Side-chain recognition between a nanobody and a YcgL domain-containing protein

The starting design is a 120-residue nanobody that sits against the strands and neighbouring loops of a YcgL domain-containing protein, mainly through CDR2, with support from CDR1 and CDR3. Every structure and binding effect described here is computed, not measured. Residues are numbered sequentially along each chain, not by an antibody scheme.

Target sequence: MQREEIKTKQAQGASFDTHIIANPANPREWIVLLKKGAGTSFFLVDQQEQVESFADLNGLIEELRLLGIKGAEIHL

Starting nanobody: QVQLVESGGGLVQAGGSLRLSCAASGFTLIIIRMGWYRQAPGKQRELVAAIILGVITEYADFVEGRFTISRGNAKNTVYLQMNSLSVEDTAVYYCATTTTLRLDHPPDYWGQGTQVTVSS

The two are predicted to dock like this:
Amino acid sequence: MQREEIKTKQAQGASFDTHIIANPANPREWIVLLKKGAGTSFFLVDQQEQVESFADLNGLIEELRLLGIKGAEIHL
Amino acid sequence: QVQLVESGGGLVQAGGSLRLSCAASGFTLIIIRMGWYRQAPGKQRELVAAIILGVITEYADFVEGRFTISRGNAKNTVYLQMNSLSVEDTAVYYCATTTTLRLDHPPDYWGQGTQVTVSS
């Protein structure tokens, strides 16, 4: 799910459970999983539809704040 | 060689419980999602429950809190604890894996299936 889609769905009243997980391809980086309901999960992707991976956790948290995300679980 | 081995199926009375096991072996790619699908006669396969990256769980709406998916201590093993079973839960249960980050795609590997039969 791209950033603009996340913003649009939240403006329409959607709420996501947000999970920060180690990137399985590069364990020093982080990826973001958004879960809506029991059976719907999406990774945060870039404009090329590639899963966005973050080397800096502080930067990741700022991106989540800019998206209007109010909380997240971090899985070490 | 990739293998998914299910076990734990069988015949049980309505209201009873079963625990399914699945062990994955031979994977060279990282397993992103691992879980359970079911197919009743004349129906399409449907998600029952899955675990993403060993930590995030997914459940179908019809589960209604009756089933619990969990990761085993052994590498690439998952369990499905099924409680309060009804005749509507009668199906072949398949273990399945996804090895890509495209969670909107169907699983790419499937087990042989294990029959669960719930009698009234």

Much of the interface is nonpolar. The binder's I30, I32, I52, L53, V55 and I56 cover a surface that includes target I21, P24, L33, F43 and H75, while binder L101 and L103 also meet F43. Binder E58 and Y59 form hydrogen bonds around the target's A38–G39 loop. Each step makes one change to the parent sequence, the best design up to that point.

The first change is Y59→V, at a tyrosine whose backbone hydrogen-bonds to that of target A38. Predicted affinity stays about level, and the parent sequence is retained. Valine keeps the bond, although binder I56 loses contact with target K35. The aromatic ring seems to contribute little.

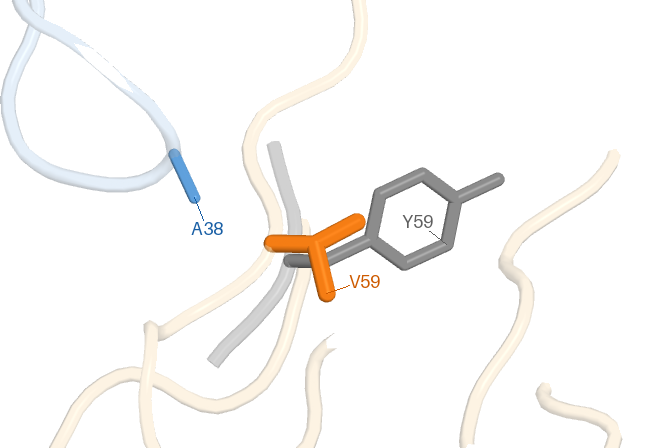
Y59→V beside target A38, with the old side chain in gray, the new one in orange and the target in blue. Throughout, dashed lines are the polar contacts of just the one model drawn; the description keeps to bonds found in a majority of the models.

I56→N replaces an isoleucine that rests against target H19, I21, L33, K35 and H75. For predicted binding, this is severely detrimental. Asparagine hydrogen-bonds to target H19 and S41 but packs only against L33. The new bonds apparently cannot repay the lost nonpolar contact and the cost of stripping water from an amide.

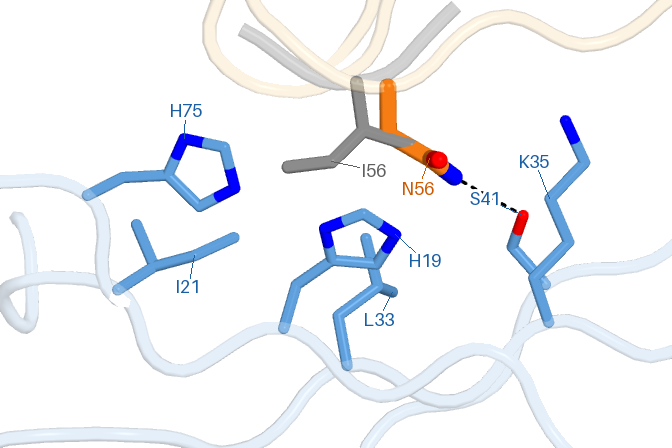
I56→N among target H19, I21, L33, K35, S41 and H75.

T57→S removes a methyl group from a residue that only grazes target K35 and A38. Once it is made, the binder is expected to grip about as tightly as the parent sequence, and threonine stays. The serine's backbone hydrogen-bonds to K35, while binder I56 loses K35 and binder Y59 loses its bond to A38. These shifts may roughly cancel.

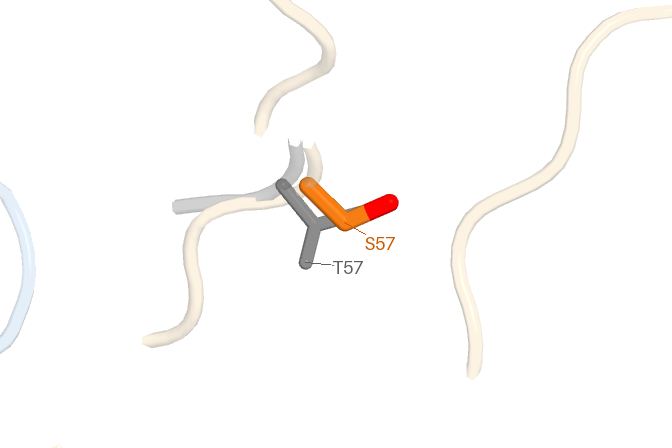
T57→S, with no target residue near enough to be drawn.

L53→G removes a side chain that touches target I21, P24 and F43. Carrying it, the nanobody is predicted to be a weaker binder than the parent sequence. Glycine hardly reaches I21, and the bond from binder Y59 to target A38 also disappears. Uncovering this hydrophobic patch is the likely cost.

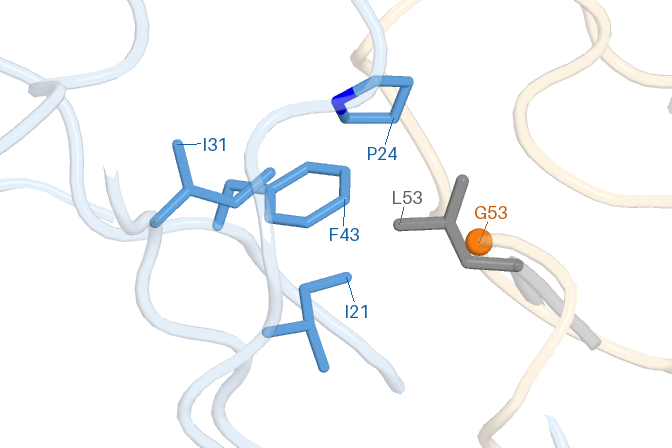
L53→G with target I21, P24, I31 and F43.

I56→M puts a longer, unbranched chain where isoleucine meets target H19, I21, L33, K35 and H75. With this change, the modelled complex seems more loosely bound. Methionine keeps H19, L33 and K35 but gives up I21 and H75, and binder L53 parts from target P24. Hydrophobicity alone appears insufficient here without a suitable shape.

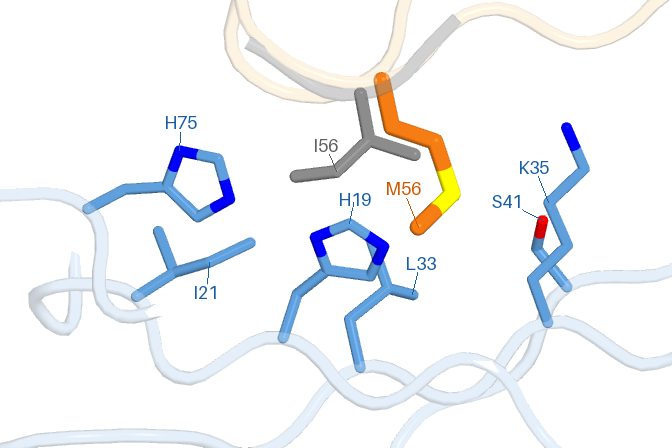
I56→M among target H19, I21, L33, K35 and H75.

E58→D shortens an acidic side chain that lies against target G39 and hydrogen-bonds to S41. According to the prediction, the variant binds better, and it becomes the parent sequence. Aspartate forms a salt bridge with target K35 and a hydrogen bond to the backbone of G39. The shorter chain probably places its charge well enough to outweigh the loss of binder Y59's bond to target A38.

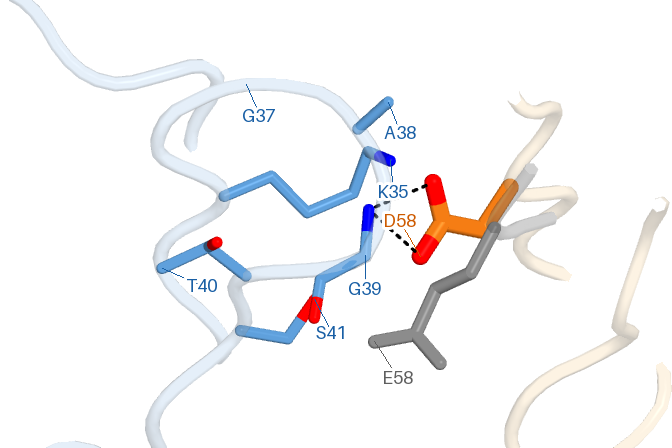
E58→D beside target K35 and the stretch from G37 to S41.

D58→W exchanges that aspartate, paired with target K35 and G39, for a large aromatic residue. The result is a large loss of predicted affinity. Tryptophan lies against target A38 and hydrogen-bonds to the backbones of A38 and G39, but these contacts seem a poor substitute for the salt bridge.

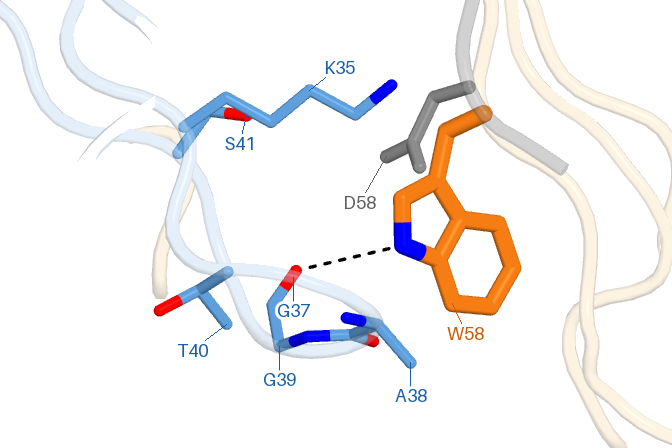
D58→W with target K35, A38, G39 and their neighbours.

In CDR3, L103→V shortens a leucine that rests on target S41 and F43. The computed effect on binding is detrimental. Valine touches both residues too, so the contacts alone do not explain the result, though its shorter reach may make a looser fit.

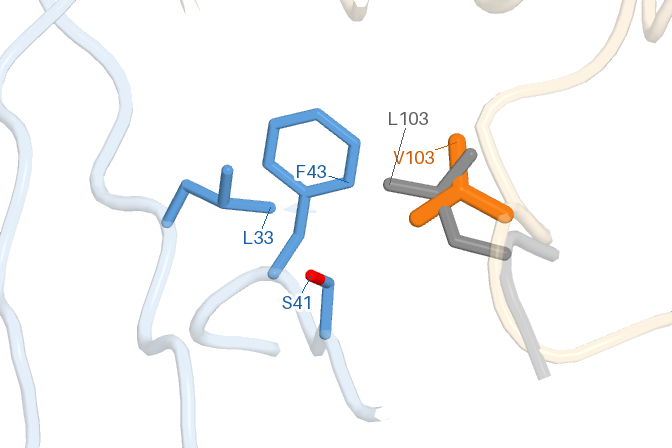
L103→V near target L33, S41 and F43.

L103→T brings a hydroxyl group to the same leucine's place over target S41 and F43. The binder is then expected to hold the target more loosely than the parent sequence does. Threonine hydrogen-bonds to the side chain and backbone of S41 and still meets F43. Leucine's nonpolar fit is apparently worth more than those bonds.

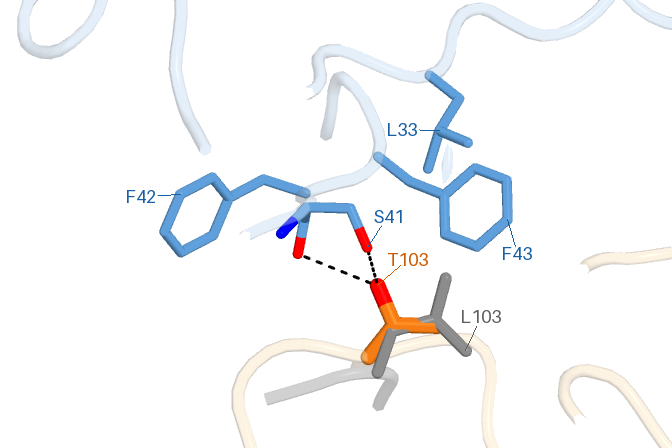
L103→T near target L33, S41, F42 and F43.

I56→V trims one carbon from the isoleucine, which now contacts target H19, I21, L33 and H75. The nanobody carrying it is predicted to be the stronger binder, and the change is carried forward. Valine keeps those partners, and binder V55 gains contact with target I21. A compact side chain that preserves isoleucine's β-branching may let the loop settle closer.

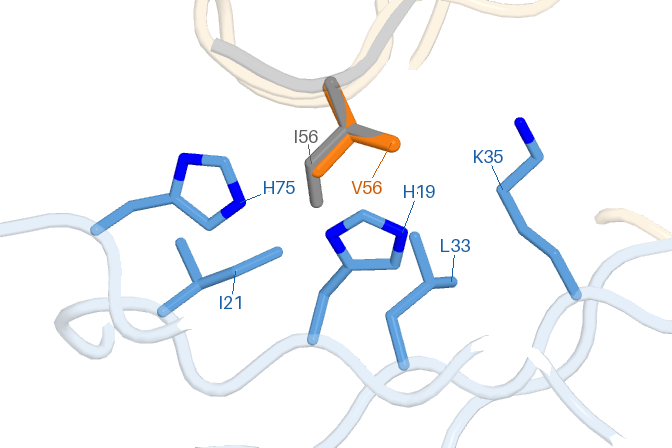
I56→V among target H19, I21, L33, K35 and H75.

L103→F sets an aromatic ring where leucine touches target S41 and F43. The modelled complex appears less tightly bound than that of the parent sequence. Phenylalanine keeps both contacts and adds target L33, but binder V55 loses target I21 and binder D104 loses target F42. Making room for the ring seems to disturb packing elsewhere.

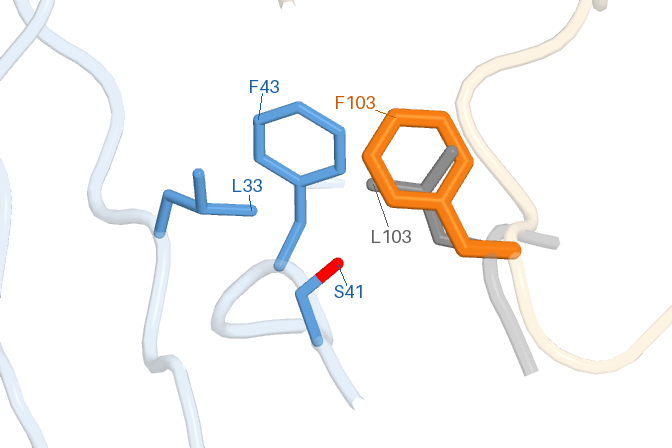
L103→F near target L33, S41 and F43.

L103→E substitutes a negative charge for the leucine on target S41 and F43. The prediction has this variant binding worse than the parent sequence. Glutamate lies instead against target M1 and F42, close to the like charge of target E5. Lost packing and repulsion may both contribute.

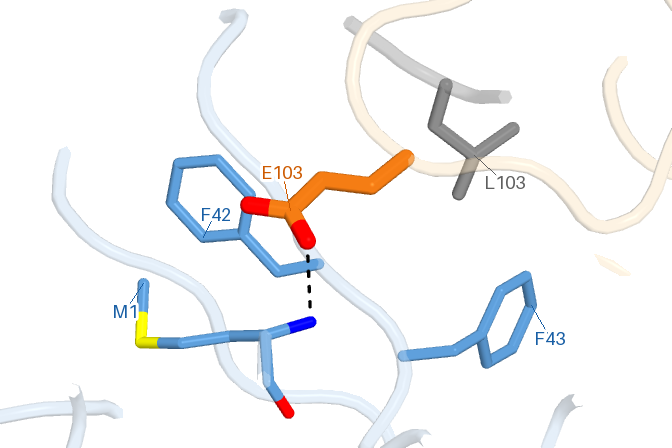
L103→E with target M1, F42 and F43, the old binder superimposed on the new pose.

L53→E introduces an acid at a leucine that currently contacts target I21 and F43. Predicted affinity falls steeply. Glutamate touches target I21 and P24 but not F43, and binder V55 loses I21. A carboxylate is probably costly to hold against a nonpolar patch that offers it no partner.

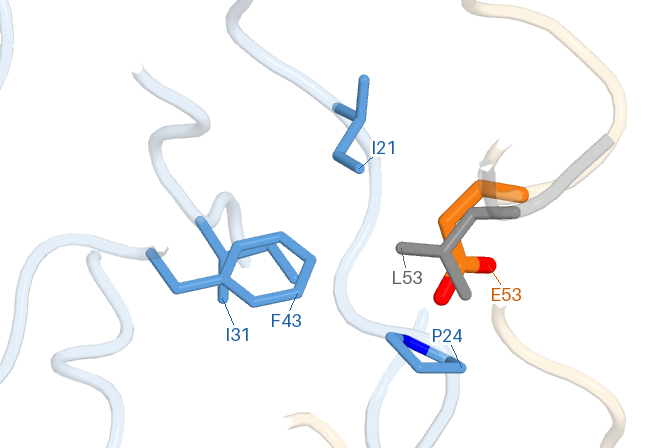
L53→E with target I21, P24, I31 and F43.

L103→K places a positive charge at the leucine covering target S41 and F43. This is predicted to harm binding. Lysine leaves both residues and merely brushes target F42. Since either charge fares poorly, the loss of leucine's packing is the simplest explanation.

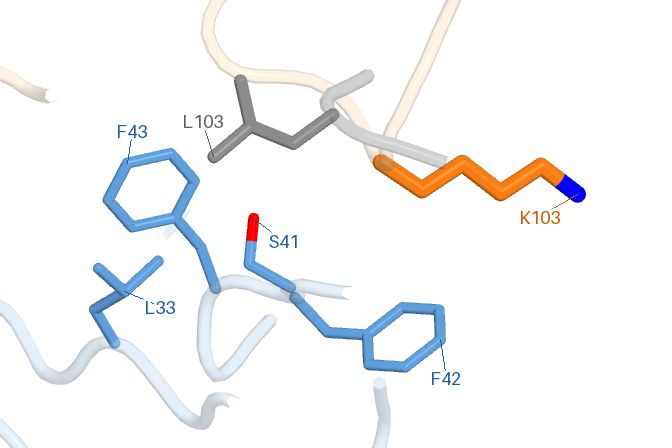
L103→K near target L33, S41, F42 and F43.

In CDR1, I30→M alters a residue that leans on target P24. With methionine in place, the expected grip is about the same, and the parent sequence stands. The P24 contact persists, suggesting that either nonpolar shape can supply it.

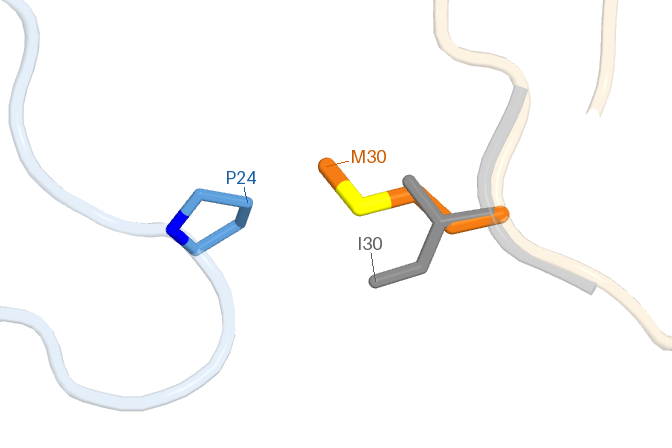
I30→M beside target P24.

D58→Y replaces the aspartate that bridges to target K35, touches A38 and bonds to the G39 backbone. This nanobody is predicted to be a far weaker binder than the parent sequence. Tyrosine lies against K35 and G39 with neither the salt bridge nor the hydrogen bond, which probably accounts for the drop.

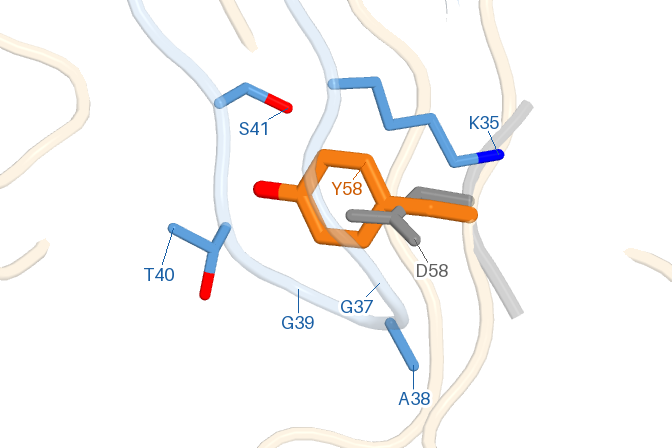
D58→Y beside target K35 and the stretch from G37 to S41.

I52→P changes a CDR2 residue in contact with target L33. With proline, the computed complex seems much more loosely bound. The L33 contact survives and so offers no explanation. Proline restricts the backbone and lacks an amide hydrogen, either of which could unsettle the loop.

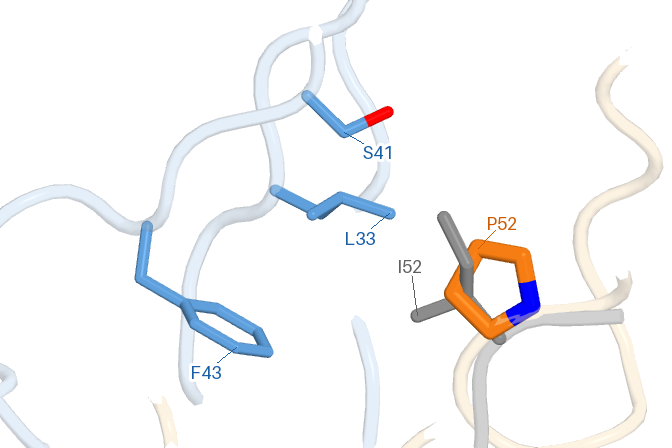
I52→P with target L33, S41 and F43.

D58→I puts a branched hydrocarbon where aspartate engages target K35, A38 and G39. By the prediction, the variant binds far worse than the parent sequence. Isoleucine retains only packing against K35. That it fares badly without the bulk of an aromatic ring points to the missing charge as the shared cause.

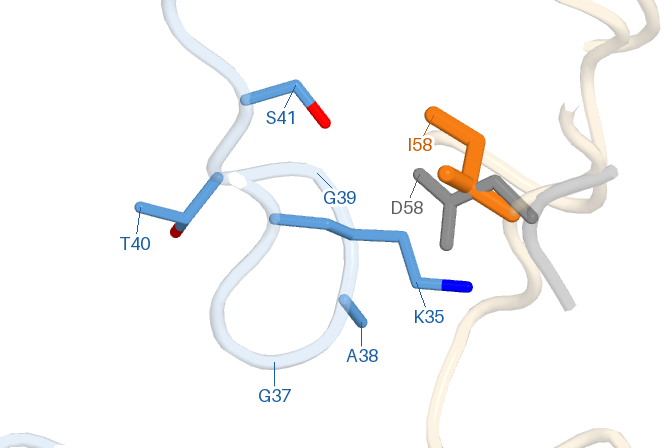
D58→I with target K35, A38, G39 and their neighbours.

L101→Y enlarges a CDR3 residue that sits against target F43 and V51. The variant gains predicted affinity and is kept. Tyrosine has the same partners, so the reason is uncertain, but its broad ring may cover them more fully.

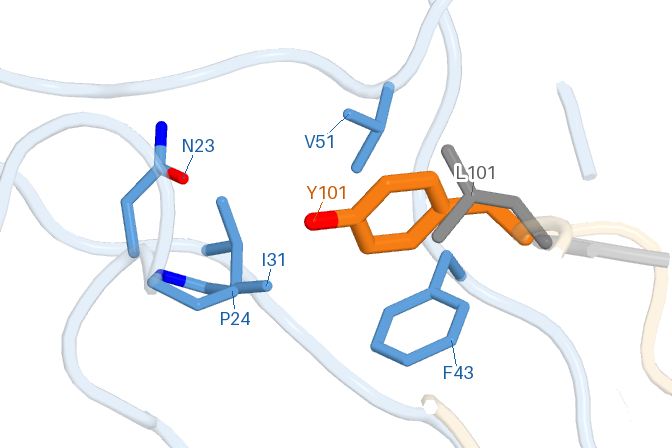
L101→Y with target N23, P24, I31, F43 and V51.

The best design overall combines E58→D, I56→V and L101→Y. It is predicted to bind far better than the starting design, and its interface is modelled with confidence.

Final nanobody: QVQLVESGGGLVQAGGSLRLSCAASGFTLIIIRMGWYRQAPGKQRELVAAIILGVVTDYADFVEGRFTISRGNAKNTVYLQMNSLSVEDTAVYYCATTTTYRLDHPPDYWGQGTQVTVSS

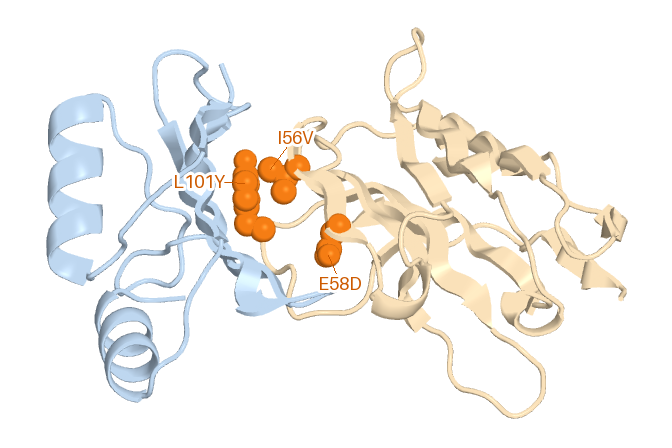
The whole final complex, with the target in pale blue, the binder in pale orange and the side chains that differ from the start as orange spheres.

Against this target, the predictions favor closely fitted hydrophobic packing beside a well-placed negative charge. That charge is best supplied by aspartate at binder position 58, paired with target K35 and the G39 backbone. Among the residues tried, the packing is best supplied by valine at binder 56 against target H19, L33 and H75, and by leucine at 53, tyrosine at 101 and leucine at 103, which gather around target F43. Binder positions 30, 57 and 59 are indifferent to the single change tried at each.

The predictions most strongly disfavor an aromatic or aliphatic residue at binder 58, asparagine at 56, glutamate at 53 and proline at 52. They also count against glycine at 53, methionine at 56, and smaller, larger, polar or charged replacements at 103. At 56 and 103, new hydrogen bonds do not appear to make up for a nonpolar side chain that fits.